The starting design was an 84-residue minibinder that laid its second and third helices against a largely helical surface of Takifugu eukaryotic translation initiation factor 4 gamma 1.

Target sequence: MIRCVPGLYSGVKRVFVLSGGVYSLRTTELLQRVSLLKRYIEDDQKQLVVLNVVQQLVVHMDQPDGLLRMFFDVLLDEEVIQDETFFKWRSSTVAVTSVSNFFTWLQEANRPIK

Starting binder: SPPPSREEIRALFRRALESGRNEDIEAYVDALSRRLAARGASEEERLAVVVPLIIALSAGPGAIPDLVDGSPEEIVRRVREALR

Backbone model:
């Protein structure tokens, strides 16, 4: 029987490829997971929970450079999380420097619709 | 109607790890989520377990901690600690 405390961390490393000291996502593997994510995340309350979960995931991994930003980029681009929910999350949490440029871009490029 | 057994969830987990296919991962996380719900887990607690698994389930020998037994709070804690 094999038990390994870093089992989930090893799984995250397989989805994320370290290149030049920066993590990047394996698009093929993540796209396979998007439909599963969308099944569990259909309203803004669940979307907020997921953003908190993803932040805690990154914190527990000792905040690898760029990882939280990459999660946010994927969640937005794949339409798993709506931009209104990102802004709601931002307003309800302590500022997170690693994603400040994400929010600057989101606010400038495509203003939220009420 | 009855929640999935411990052995059923463990078999689904092994299959999901070996194949890495969405269908097998879905079967595992659905069964685990149903068991957590039967044991009183809130929707937030279930998502705190299921979302990291969907994102990060390893197909290799890196074992994920036993998520079948324990209170919902204990299982959430085990997932968080497995990430360190």
């Amino acid at each position: 029987m094999i038990r390994c405390v870093p089992g989930l961390y090893s799984g995250v490393k397989r989805v994320f490829v370290l290149s030049g000291g920066v993590y990047s996502l394996r698009t093929t593997e993540l796209l396979q997971r998007v439909s599963l994510l969308k099944r569990y995340i259909e309203d803004d309350q669940k979307q907020l929970v997921v953003l908190n979960v993803v932040q805690q995931l990154v914190v527990h991994m000792d905040q690898p450079d760029g990882l939280l930003r990459m999660f946010f980029d994927v969640l937005l681009d794949e339409e798993v999380i709506q931009d209104e929910t990102f802004f709601k999350w931002r307003s309800s949490t302590v500022a997170v420097t690693s994603v400040s440029n994400f929010f600057t871009w989101l606010q400038e490029a495509n203003r939220p619709i009420k | 109607s009855p929640p999935p057994s411990r052995e059923e969830i463990r078999a689904l987990f092994r299959r999901a790890l070996e194949s890495g296919r969405n269908e097998d991962i879905e079967a595992y996380v659905d069964a685990l989520s149903r068991r957590l719900a039967a044991r009183g887990a809130s929707e937030e607690e279930r998502l705190a377990v299921v979302v990291p698994l969907i994102i990060a389930l390893s197909a290799g020998p890196g074992a994920i901690p036993d998520l079948v037994d324990g209170s919902p709070e204990e299982i959430v804690r085990r997932v968080r600690e497995a990430l360190r």

The binder's Leu47, Val51 and Ile54 covered a hydrophobic patch that included target Leu36, Leu37, Tyr40, Val49 and Val53, while its Glu26 and Asp30 formed salt bridges with target Arg39. All structures and binding effects here were computed, and none was tested experimentally. Each mutant was built on the best design so far, called the template.

The first mutant combined I54F, A56I and E81D. Ile54 had touched target Arg33, Leu36, Leu37 and Tyr40, Ala56 had met target Val12, and Glu81 had no steady partner. Binding was predicted to be looser than the template's. The mutant could not be placed reliably, so crowding by the larger side chains is only a guess.

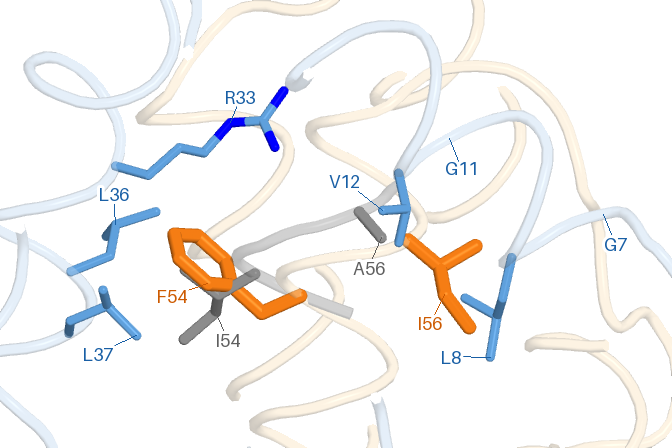
I54F and A56I overlaid on the earlier pose near target Val12, Arg33, Leu36 and Leu37, with old side chains gray, new ones orange and target residues blue. Dashes in these pictures mark polar contacts in a single prediction; the text counts only contacts that most of the models share.

V50I enlarged a third-helix valine that rested on target Tyr40. The predicted hold tightened, and this became the template. Ile50 had no steady contact itself, but binder Leu47 and Val51 reached target Ile41 and Leu37, suggesting an indirect gain in packing.

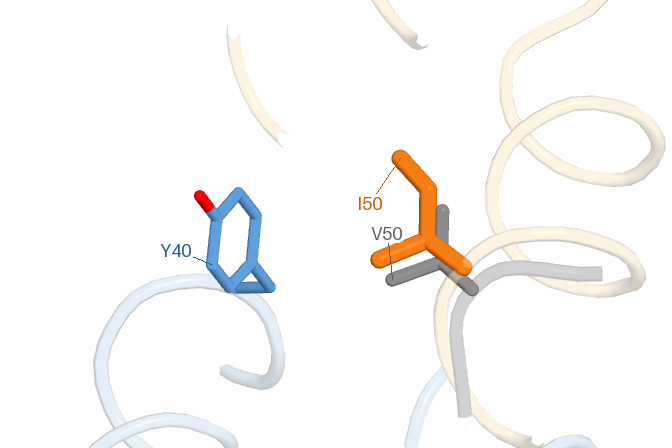
V50I beside target Tyr40.

E26W and E44P replaced one glutamate that lay against target Leu36 and Arg39 and another that grazed target Val49. By the model's reckoning, this was a far weaker binder. Trp26 kept the packing without the salt bridge, and proline may have strained the third helix.

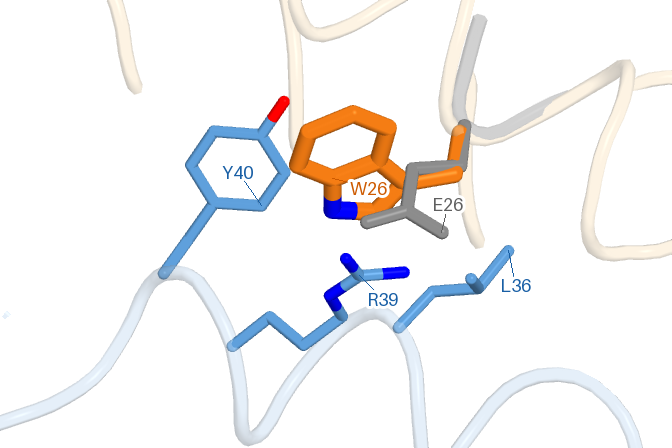
E26W with target Leu36, Arg39 and Tyr40.

D66E lengthened a loop residue with no stable target contact. As a variant of the template, it was predicted to bind more weakly. Glu66 brushed target Pro6 and Gly7, and the pose shifted. Binder Ile55 lost target Leu37 and Phe71, which may have outweighed new hydrogen bonds elsewhere.

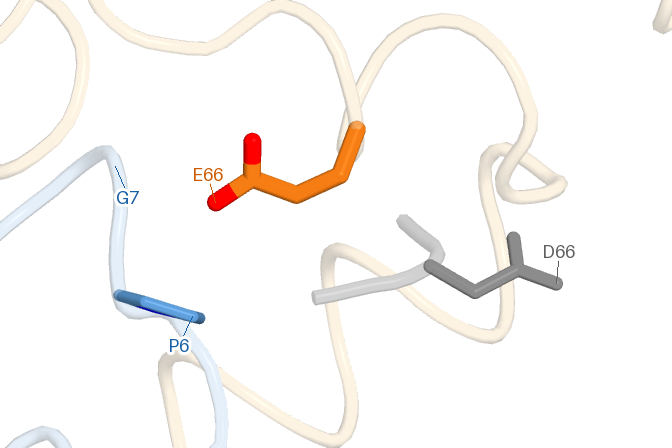
D66E near target Pro6 and Gly7, with the old binder overlaid on the new pose.

V29K and I64E changed residues that touched target Tyr40 and Leu8, respectively. Modelled binding was far looser than the template's. No dependable pose emerged, though placing charges at hydrophobic contacts is a plausible cause.

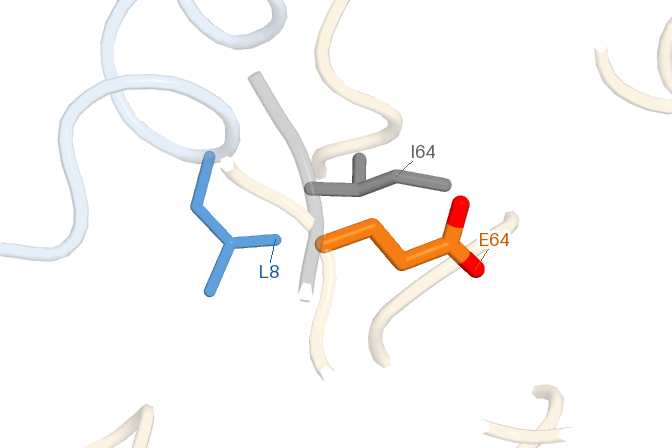
I64E beside target Leu8.

I54G came with S58D. Ile54 had sat in the hydrophobic patch, and Ser58 had hydrogen-bonded to the backbone of target Gly11. The computed hold loosened. In a shifted pose, Asp58 met target Arg14 while Gly54 only skimmed target Arg33. Glycine probably cost both packing and helix stability.

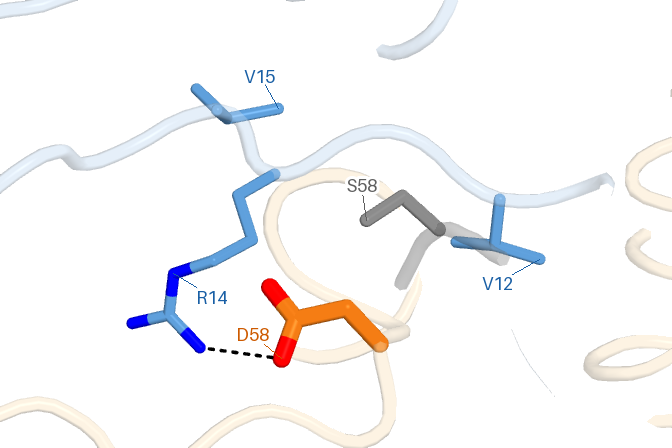
S58D near target Val12, Arg14 and Val15, with the old binder overlaid on the new pose.

P4E and V29L altered a loop proline with no steady partner and the valine on target Tyr40. The model rated this a stronger binder, and both mutations were kept. Leu29 stayed on that tyrosine, perhaps fitting it better, while a shift let binder Gly20 and Asn22 hydrogen-bond to target Arg33.

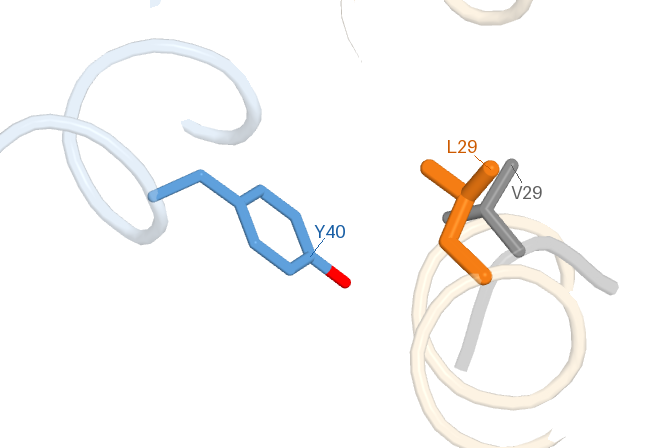
V29L beside target Tyr40.

Next came N22Q and L29M. Asn22 had hydrogen-bonded to target Gln32, Arg33 and Ser35, and Leu29 had leaned on target Tyr40. This variant was expected to bind more weakly than the template. Met29 kept its contact, but of those bonds Gln22 retained only the one to Ser35, so the longer amide may have fitted poorly.

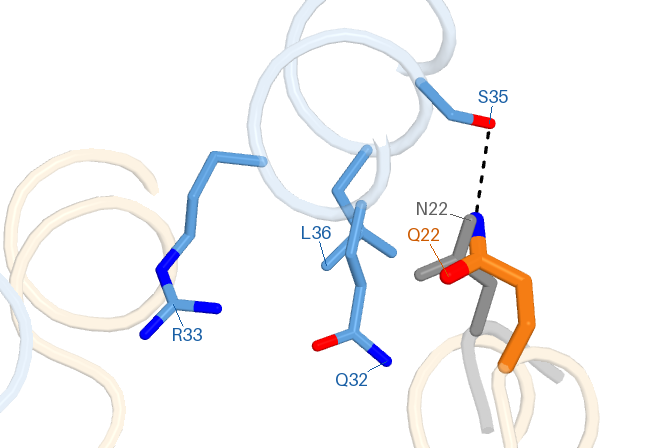
N22Q with target Gln32, Arg33, Ser35 and Leu36.

D30E and S58A changed an aspartate hydrogen-bonded to target Tyr40 and a serine now resting on target Glu29. Predicted binding was far looser. Glu30 paired with target Arg39, Ala58 kept its neighbour, and binder Asn22 lost its bond to target Ser35 as the pose moved. These contacts hardly explain so large a drop.

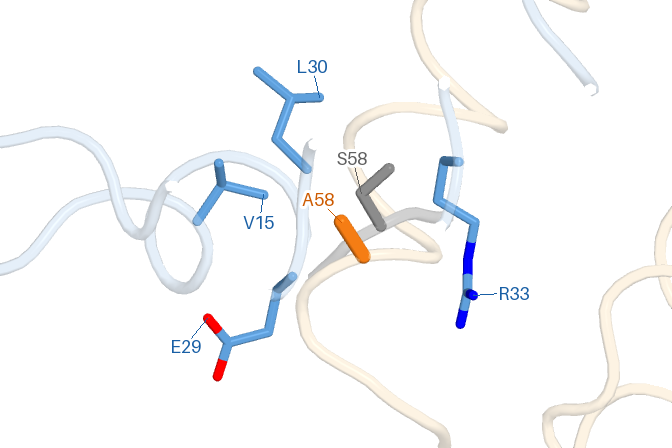
S58A with target Val15, Glu29, Leu30 and Arg33.

I25F and E26Q altered second-helix neighbours. Ile25 had touched target Arg33 and Leu36, and Glu26 had paired with target Arg39. The modelled hold grew tighter, and both were carried forward. Phe25 lay against Arg33, Gln26 hydrogen-bonded to target Tyr40, and binder Asp30 took over the salt bridge, possibly making an acid at position 26 unnecessary.

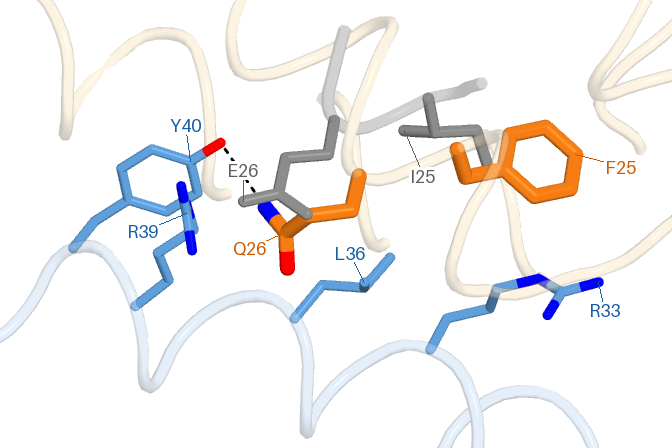
I25F and E26Q with target Arg33, Leu36, Arg39 and Tyr40.

Q26V, I54V and A56F followed. Gln26 had contacted target Leu36, Arg39 and Tyr40, Ile54 had touched target Arg33, Leu36 and Leu37, and Ala56 had no steady partner. By the model's estimate, this bound far more weakly. Phe56 reached target Val12, Phe16, Leu57 and Met61, but binder Gly20 and Asn22 lost their bonds to target Arg33. The ring may have levered the binder out of position.

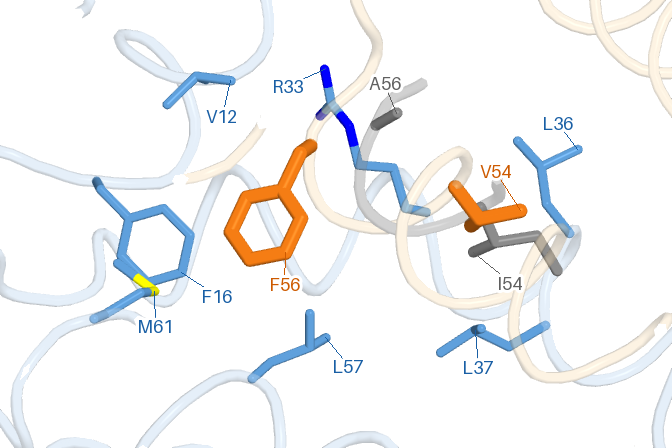
I54V and A56F with target Val12, Phe16, Arg33, Leu36, Leu37, Leu57 and Met61.

Another mutant joined Q26A, P52L and G70K. Gln26 had those same contacts, Pro52 sat on target Val53, and Gly70 had no lasting contact. This variant was predicted to bind more strongly and became the template. Ala26 still touched target Arg39 and Tyr40, Leu52 added target Leu57, and Lys70 stayed free. Leucine may have improved both the packing and the helix, though its effect was not isolated.

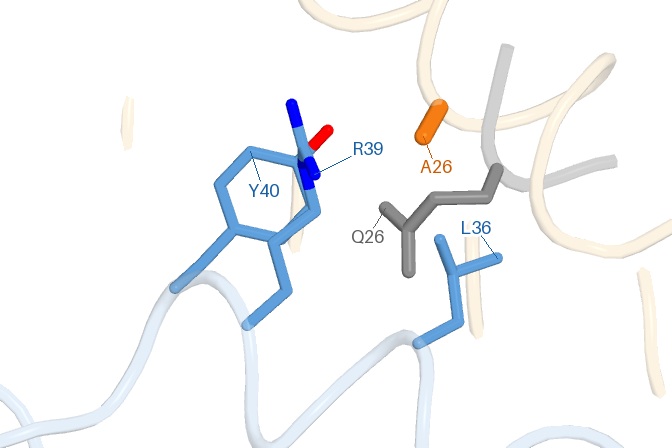
Q26A with target Leu36, Arg39 and Tyr40.

R80E reversed the charge of a fourth-helix residue that hydrogen-bonded to target Gln56 and touched target His60. Predicted binding was about level with the template, which stayed. Glu80 kept both contacts and added target Leu57, suggesting that charge mattered little here.

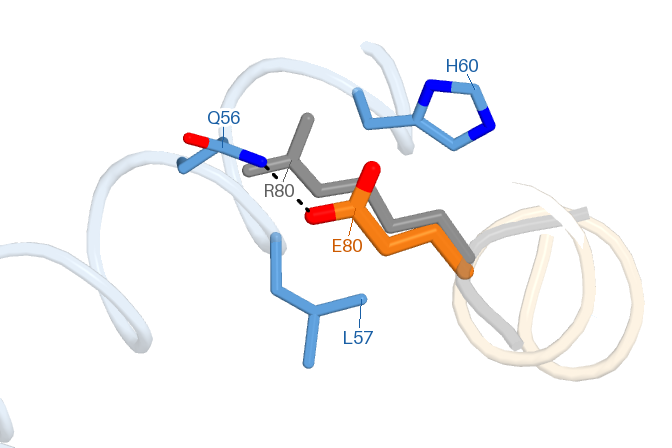
R80E with target Gln56, Leu57 and His60.

E81M replaced a glutamate that just grazed target His60. The computed hold slackened. Met81 found no steady partner, and binder Arg84 lost its packing on that histidine, a possible cause.

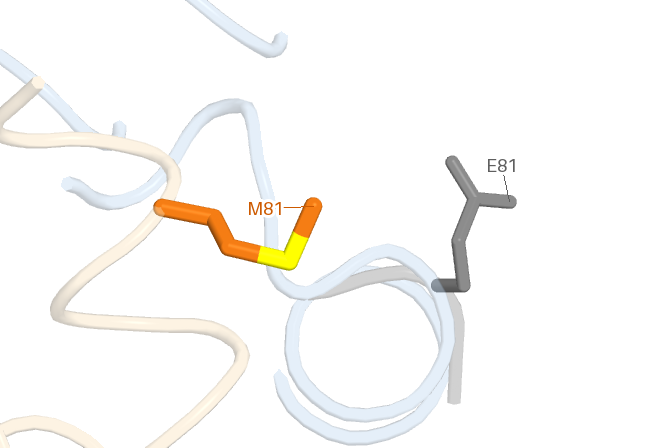
E81M, with the old binder overlaid on the new pose and no target residue near enough to draw.

G20E and A26E changed a glycine with a backbone hydrogen bond to target Arg33 and the alanine beside target Arg39 and Tyr40. The model judged this a weaker binder. Glu20 kept its bond, and Glu26 gained a salt bridge to Arg39 as binder Asp30 lost its own, hinting that the two acids competed.

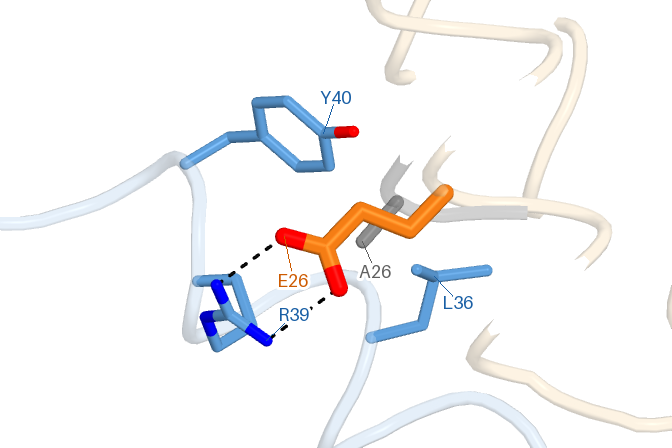
A26E with target Leu36, Arg39 and Tyr40.

A59L enlarged an alanine resting on target Val12. It was predicted to be about as effective as the template and was not kept. Leu59 reached target Arg26, Met61 and Phe71, but the shifted binder lost contacts at its own Glu44 and Leu47, perhaps cancelling the gain.

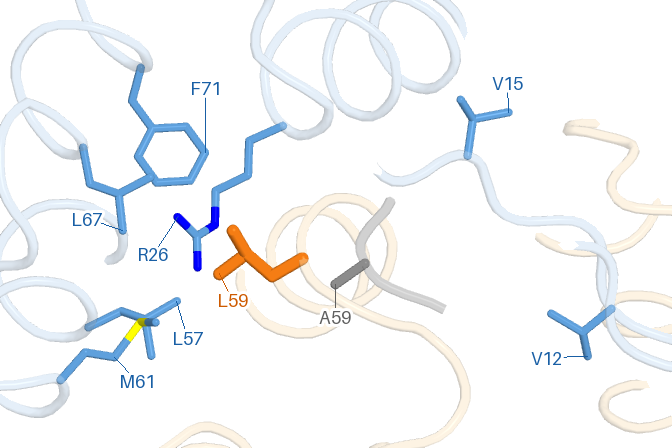
A59L with target Val12, Arg26, Met61 and Phe71.

The best design carried P4E, I25F, E26A, V29L, V50I, P52L and G70K. It had a confidently modelled interface and was predicted to bind far better than the start.

Final binder: SPPESREEIRALFRRALESGRNEDFAAYLDALSRRLAARGASEEERLAVIVLLIIALSAGPGAIPDLVDKSPEEIVRRVREALR

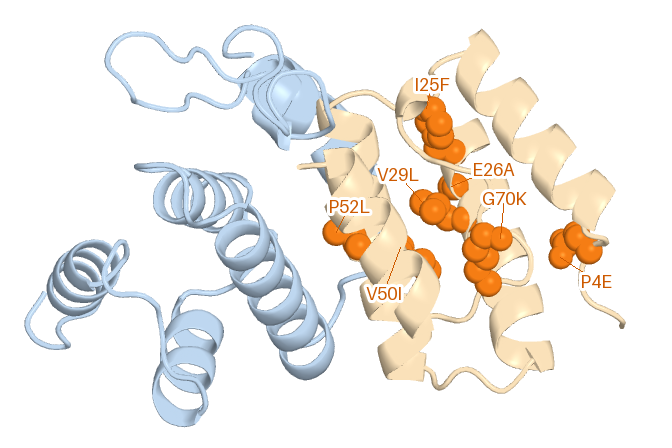
The final complex, with the target pale blue, the binder pale orange and side chains that differ from the start as orange spheres.

For this target, the predictions favored aliphatic side chains at binder positions 47, 50, 51, 52, 54 and 55, covering the surface around target Leu37, Tyr40, Val53, Leu57 and Phe71. On the binder's second helix, they favored Leu29 against target Tyr40 and Phe25 against target Arg33. The preferred polar contacts came from binder Gly20 and Asn22, bonding around target Arg33, and from binder Asp30, pairing with target Arg39 alongside a neutral alanine or glutamine at position 26. Binder position 80 accepted either charge.

The predictions disfavored mutants that replaced binder Ile54, enlarged Ala56, lengthened Asn22 or Asp30, put proline at position 44, or charged positions 29 and 64. Most of these preferences came from combined mutations, so individual contributions remain uncertain. D66E and E81M each weakened predicted binding alone, so even residues at the edge of the interface call for care.